Side-chain substitutions in a minibinder against a Chitinophaga DUF6881 protein

The target was a DUF6881 domain-containing protein from Chitinophaga.

Target sequence: MRYLKVIWMHNFDDEPQFIYSEIGDDAYELRKVEIYKDRSFGVASQEFEFGGTALADQQIPDVDAIAGDAEFLPKEITRDEFEDVWSGCINYLAKKR

Starting binder sequence: MKKKLKEFIKTNKEVKEAKKVMPKEVKEWLDRVVESQSLADLFYYAALIKEVVEDKEAKEIVLKAFNALIDYVKELKKQ

Predicted starting complex, target first:
């Protein structure tokens, strides 16, 4: 199990600034959070999607391969760092009921 | 934006050349790009092409096409 944070440097309003991924041992994405410039977000898992975000339907490239493009600043993160972001989004959605 | 992207893929010289040499898996990625229009996915596909396309000449041709797609999508988003 790997956890990845990608900072994506662009000026588009309709693309995420931060992409968080939980990645299985087979390199397929299991959970995803996309965070936009205006602090809106999307989330996805195998059972659930919100905000237009969907799991990748192919393997996630290695961190070094992602870093090969200058627009991306990928970093491996801990499970706890990912869970903080994920639970923050899920708790926000639960409160909006 | 779907119409413009479909037309670009059909008519762009570099994409047409790449279709002749790209693996079936990469052709499937191209189809998904039209539906999702995700710029992040295009970058990830380009990164994966470096790993999954073994033939050096084919890799160069296919990467050139995906870079052209990235540039085109960026142009569309500026409008």
């Amino acid at each position: 199990m790997r956890y990845l944070k990608v900072i994506w440097m662009h000026n588009f309003d309709d693309e995420p600034q931060f992409i968080y991924s939980e990645i299985g041992d087979d390199a397929y994405e299991l959970r995803k959070v996309e965070i936009y410039k205006d602090r809106s977000f999307g989330v996805a898992s195998q059972e659930f999607e919100f905000g237009g975000t969907a799991l990748a339907d192919q393997q996630i490239p290695d961190v070094d391969a992602i870093a090969g493009d200058a627009e991306f600043l990928p970093k491996e993160i801990t499970r706890d760092e990912f869970e903080d972001v994920w639970s923050g989004c899920i708790n926000y959605l639960a409160k909006k009921r | 934006m779907k119409k413009k992207l479909k037309e670009f893929i059909k008519t762009n010289k570099e994409v047409k050349e790449a279709k002749k040499v790209m693996p079936k898996e990469v052709k499937e990625w191209l189809d998904r790009v039209v539906e999702s229009q995700s710029l992040a996915d295009l970058f990830y596909y380009a990164a994966l092409i470096k790993e999954v396309v073994e033939d050096k000449e084919a890799k160069e041709i296919v990467l050139k096409a995906f870079n052209a797609l990235i540039d085109y999508v960026k142009e569309l988003k500026k409008q």

All structures and binding effects described here were predicted by computation, and none was measured.

The first variant combined Q37E, F43Q and K77E in the binder, and predicted binding was far weaker than for the starting design, the initial baseline. Q37 had made no stable contact, but F43 had rested on target W8, D69, E71 and F72, and K77 had formed salt bridges with target D14 and E15. The variant could not be placed with confidence. Lost hydrophobic packing and a charge reversal beside two carboxylates were both plausible causes.

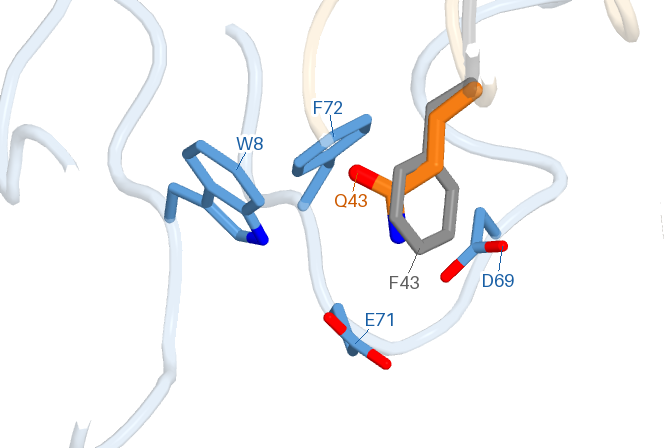
F43Q overlaid on the baseline pose, with the old side chain in gray, the new one in orange and target W8, D69, E71 and F72 in blue. Dashes in these pictures mark polar contacts in a single prediction; the text counts only contacts that most of the models share.

With L39F and A47Y, the binder was much less likely to bind, by the model. L39 had packed against target W8 and F12, and A47 against target P61 and A65. No reliable binding geometry emerged. Either aromatic ring may have crowded its site, particularly where only a methyl group had been.

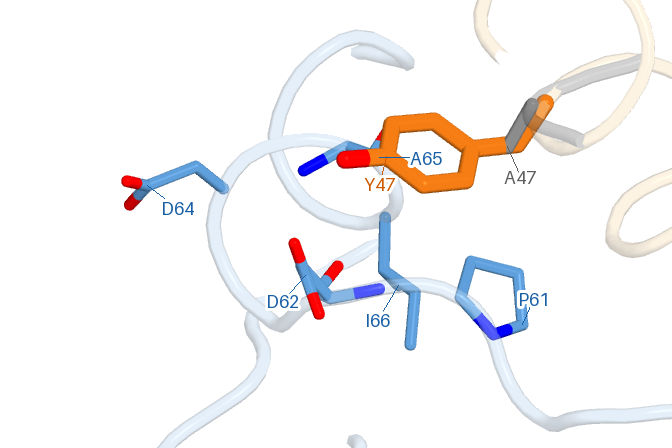
A47Y overlaid on the baseline pose near target P61, A65 and I66.

The pairing of L39I and K74G scored far below the baseline, and its placement was uncertain. Isoleucine moved the branch point of the side chain that had met target W8 and F12. Glycine removed K74's packing on target F12 and its salt bridge to target E71, and may also have loosened the binder's fifth helix.

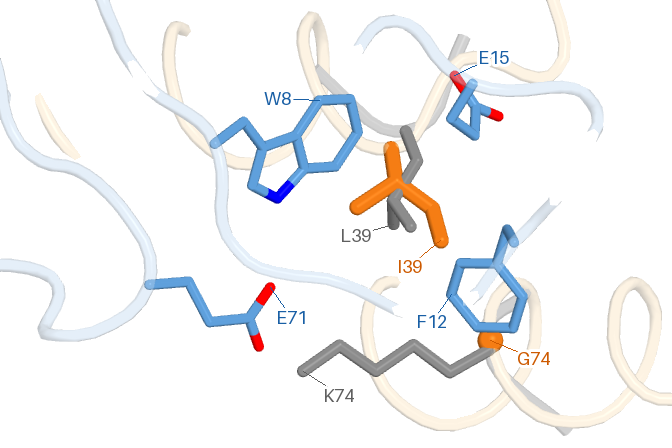
L39I and K74G overlaid on the baseline pose near target W8, F12 and E71.

Y44D alone was predicted to destabilize the complex severely. The tyrosine had covered a nonpolar patch formed by target I60, P61, I66 and F72. A short, charged aspartate is poorly suited to such a surface, which probably explains why no dependable pose was found.

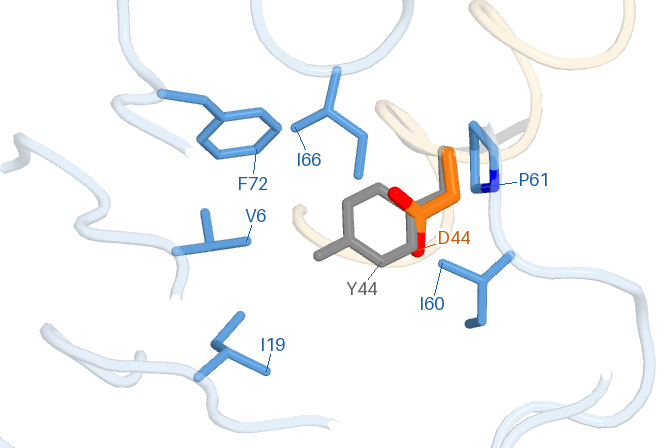
Y44D overlaid on the baseline pose near target I60, P61, I66 and F72.

Predicted affinity fell sharply with L48V. Leucine had lain against target Q58 and P61, whereas the valine variant had no well-defined position. Valine is also hydrophobic, but it is shorter and less favorable in a helix, so it may have failed to reach this target loop.

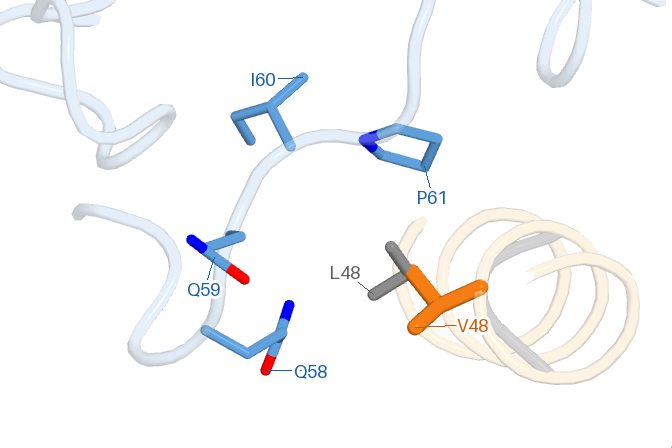
L48V overlaid on the baseline pose near target Q58 and P61.

L39K together with E51D gave weaker predicted binding. Lysine brought a charge to the leucine's site on target W8 and F12, while aspartate retained the negative charge that E51 had held near target D62. The modelled arrangement was too uncertain to separate their effects.

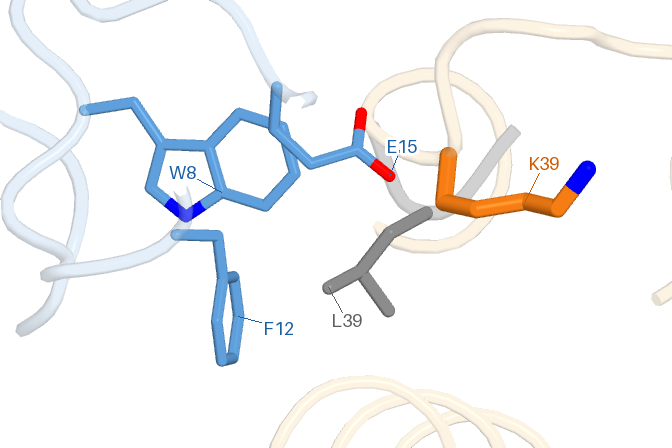
L39K near target W8, F12 and E15.

K74D scored far below the baseline and left the docking unresolved. The lysine had supplied both packing against target F12 and a positive partner for target E71. Aspartate presumably lost the packing and turned the attraction into repulsion.

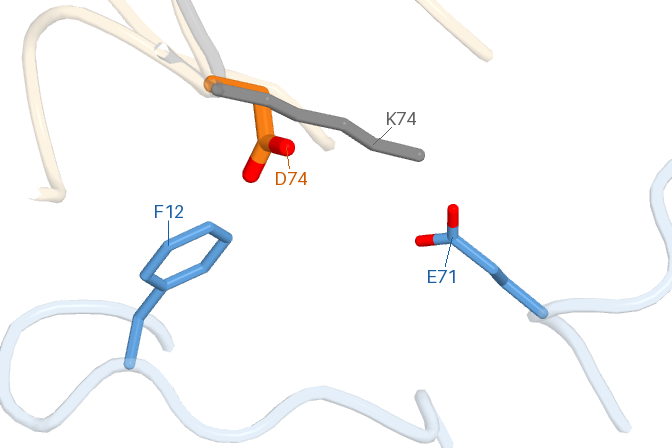
K74D overlaid on the baseline pose near target F12 and E71.

A variant carrying R32K, F43M and K77A was far less likely to bind, by the model. R32 had paired with target D57, F43 had occupied the site by target W8 and F72, and K77 had paired with target D14 and E15. The first two substitutions kept the charge or the hydrophobicity, whereas alanine could make neither of K77's salt bridges. With no trustworthy pose, the loss could not be assigned to any one of them.

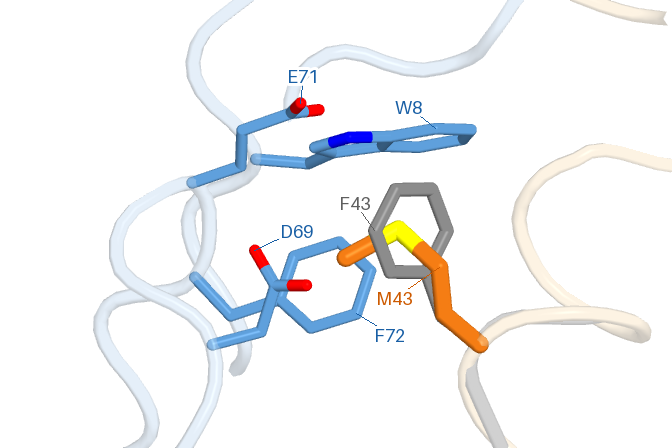
F43M overlaid on the baseline pose near target W8, D69, E71 and F72.

F43L left predicted affinity essentially unchanged, and it was not retained. Leucine kept the contacts with target W8 and F72 but gave up those with target D69 and E71. Nonpolar packing against the two target rings therefore seemed to matter more than having a ring on the binder.

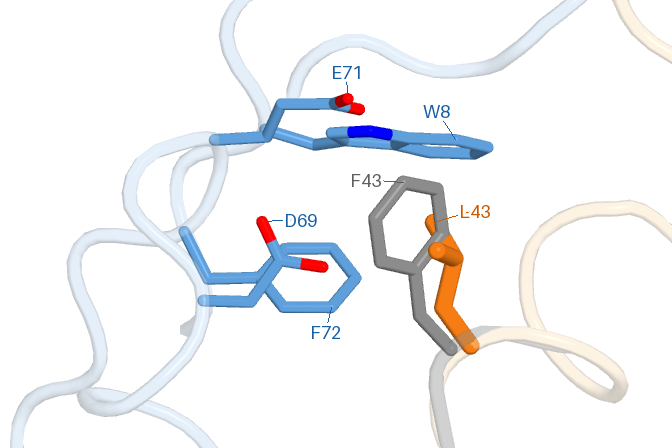
F43L near target W8, D69, E71 and F72.

Combining L39K with F43V was predicted to destabilize the complex greatly. Both original residues had touched target W8, and the variant had no convincing placement. A charge at one position and a shorter side chain at the other may have stripped much of the hydrophobic cover from that tryptophan.

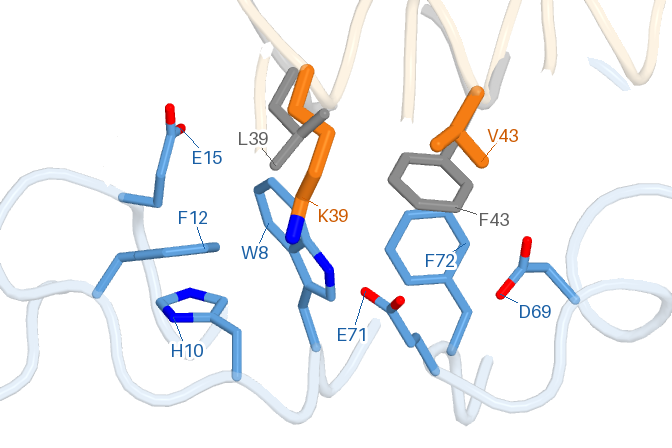
F43V and L39K overlaid on the baseline pose near target W8, F12 and F72.

With L48H, predicted binding was weaker, though the drop was smaller than with valine. The pose was again uncertain. Histidine offers more reach than valine but is more polar than leucine, and may have replaced the packing on target Q58 and P61 poorly.

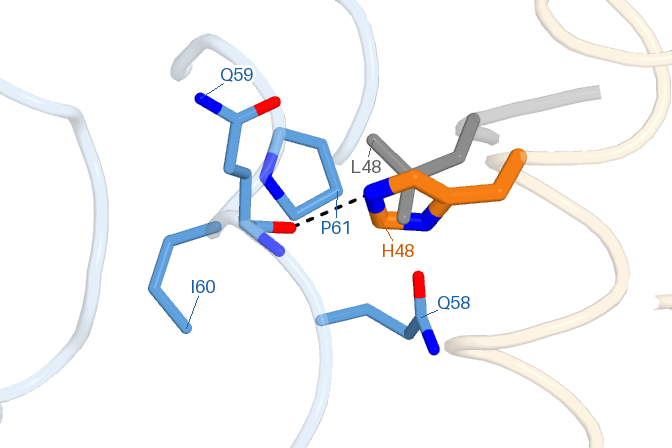
L48H near target Q58 and P61.

K77L lowered predicted affinity steeply, leaving no clear binding mode. Leucine could in principle pack on target F12 as the lysine had, but could not form salt bridges with target D14 and E15. This single substitution suggested that the positive charge mattered, consistent with the earlier variants containing K77E and K77A.

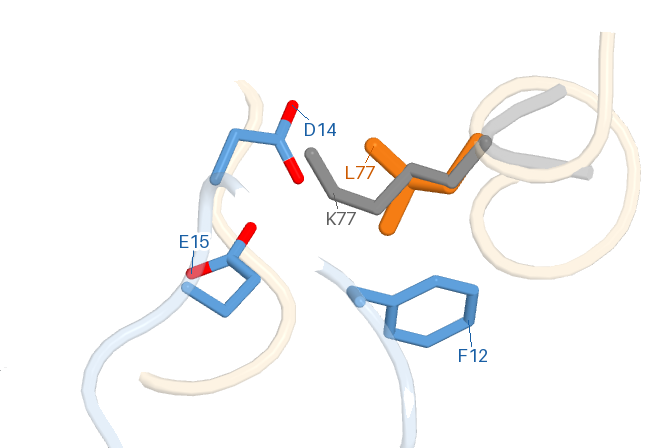
K77L overlaid on the baseline pose near target F12, D14 and E15.

E51Q was predicted to stabilize the complex, and the variant became the baseline. Glutamate had placed a negative charge close to target D62. Glutamine instead packed against target P61, D62 and A65 and hydrogen-bonded to the D62 backbone. The gain probably came from exchanging a repelled carboxylate for a similarly sized amide that can donate a hydrogen bond.

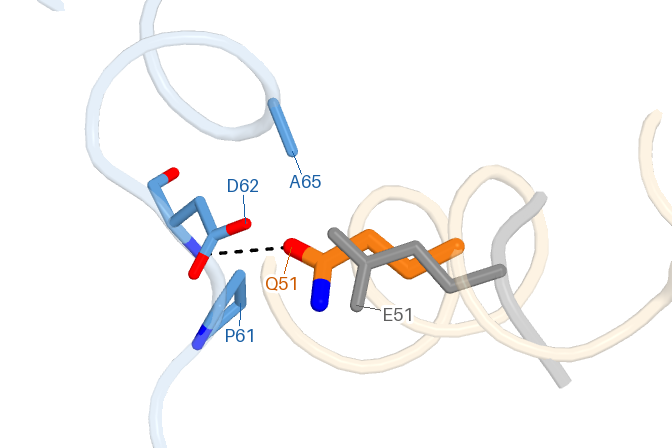
E51Q near target P61, D62 and A65.

Adding A40Q raised predicted affinity, and it too was carried forward. Alanine had touched only target W8. Glutamine kept that contact, reached target I19 and formed hydrogen bonds with target K32 and E34, suggesting that there had been room for a longer side chain with a polar tip. The gain came even though binder D41 now lay near the like charge of target D57.

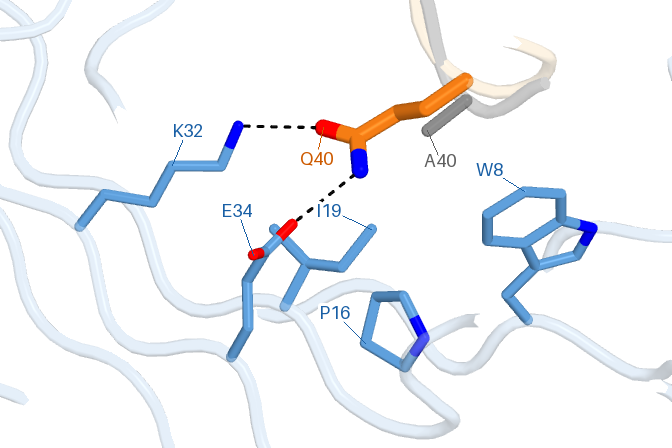
A40Q near target W8, I19, K32 and E34.

The variant adding K19L, F43M and Y45E scored above that baseline and replaced it. Binder position 19 made no lasting target contact with either residue. M43 packed on target W8, E71 and F72, losing only D69, while E45 merely grazed target Q58, against which the tyrosine had packed. Elsewhere, binder D41 gained a backbone hydrogen bond to target Q58, and binder Y44 gained packing on target F72. Binder W29 lost contact with target Q58, and binder R32 lost its salt bridge and backbone hydrogen bond to target D57. These mixed changes did not clearly explain the gain. Methionine was evidently tolerated at position 43, however, which made it a less likely cause of the earlier loss alongside R32K and K77A.

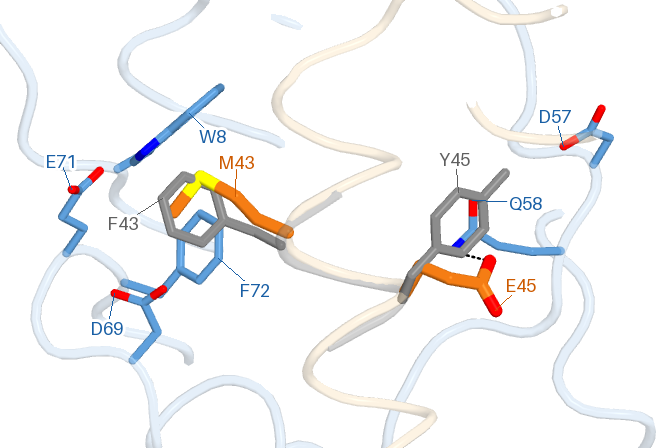
F43M and Y45E near target W8, Q58, E71 and F72.

With D41S and L48Y added, predicted binding was stronger, and both were kept. S41 preserved the backbone hydrogen bond to target Q58 without the aspartate's packing there, and removed a negative charge from the vicinity of target D57. Leucine at position 48 had by then packed on target Q58, Q59 and P61; tyrosine retained the latter two and added a hydrogen bond to Q59. Binder Q40 lost its hydrogen bond to target K32. Reduced repulsion and the new tyrosine bond could each have contributed, but neither substitution was tested alone.

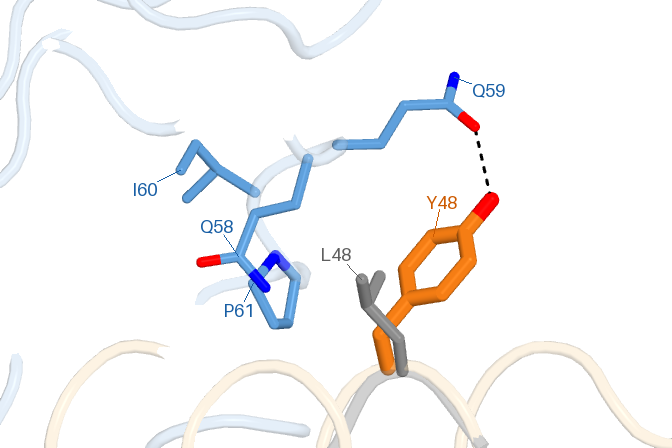
L48Y near target Q58, Q59 and P61.

This variant was the best overall. It carried K19L, A40Q, D41S, F43M, Y45E, L48Y and E51Q, scored far above the starting design and had a confidently predicted interface, in which binder E45 hydrogen-bonded to target Q58.

Final binder sequence: MKKKLKEFIKTNKEVKEALKVMPKEVKEWLDRVVESQSLQSLMYEAAYIKQVVEDKEAKEIVLKAFNALIDYVKELKKQ

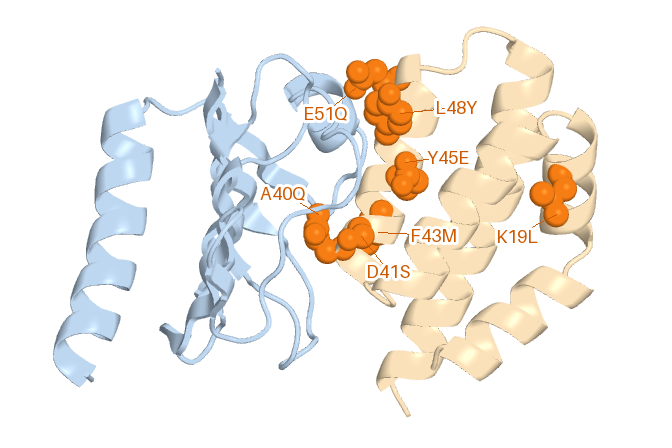
The final complex, with the target in pale blue, the binder in pale orange and side chains that differ from the start as orange spheres.

The predictions favored a binder whose fourth helix laid hydrophobic side chains across target W8, F12, F72 and the patch around P61. Y44 was central to this packing, and position 43 accepted phenylalanine, leucine or methionine. Position 48 appeared to need reach and nonpolar surface, which leucine or tyrosine supplied. L39 and the small A47 were best retained, although they were only altered in combinations. Around this core, the model favored glutamine at positions 40 and 51, and lysine at positions 74 and 77 of the fifth helix, facing target E71 and target D14 and E15, respectively. It disfavored removing those positive charges, placing an acid beside target D62 or E71, and shortening the side chains at positions 44 and 48.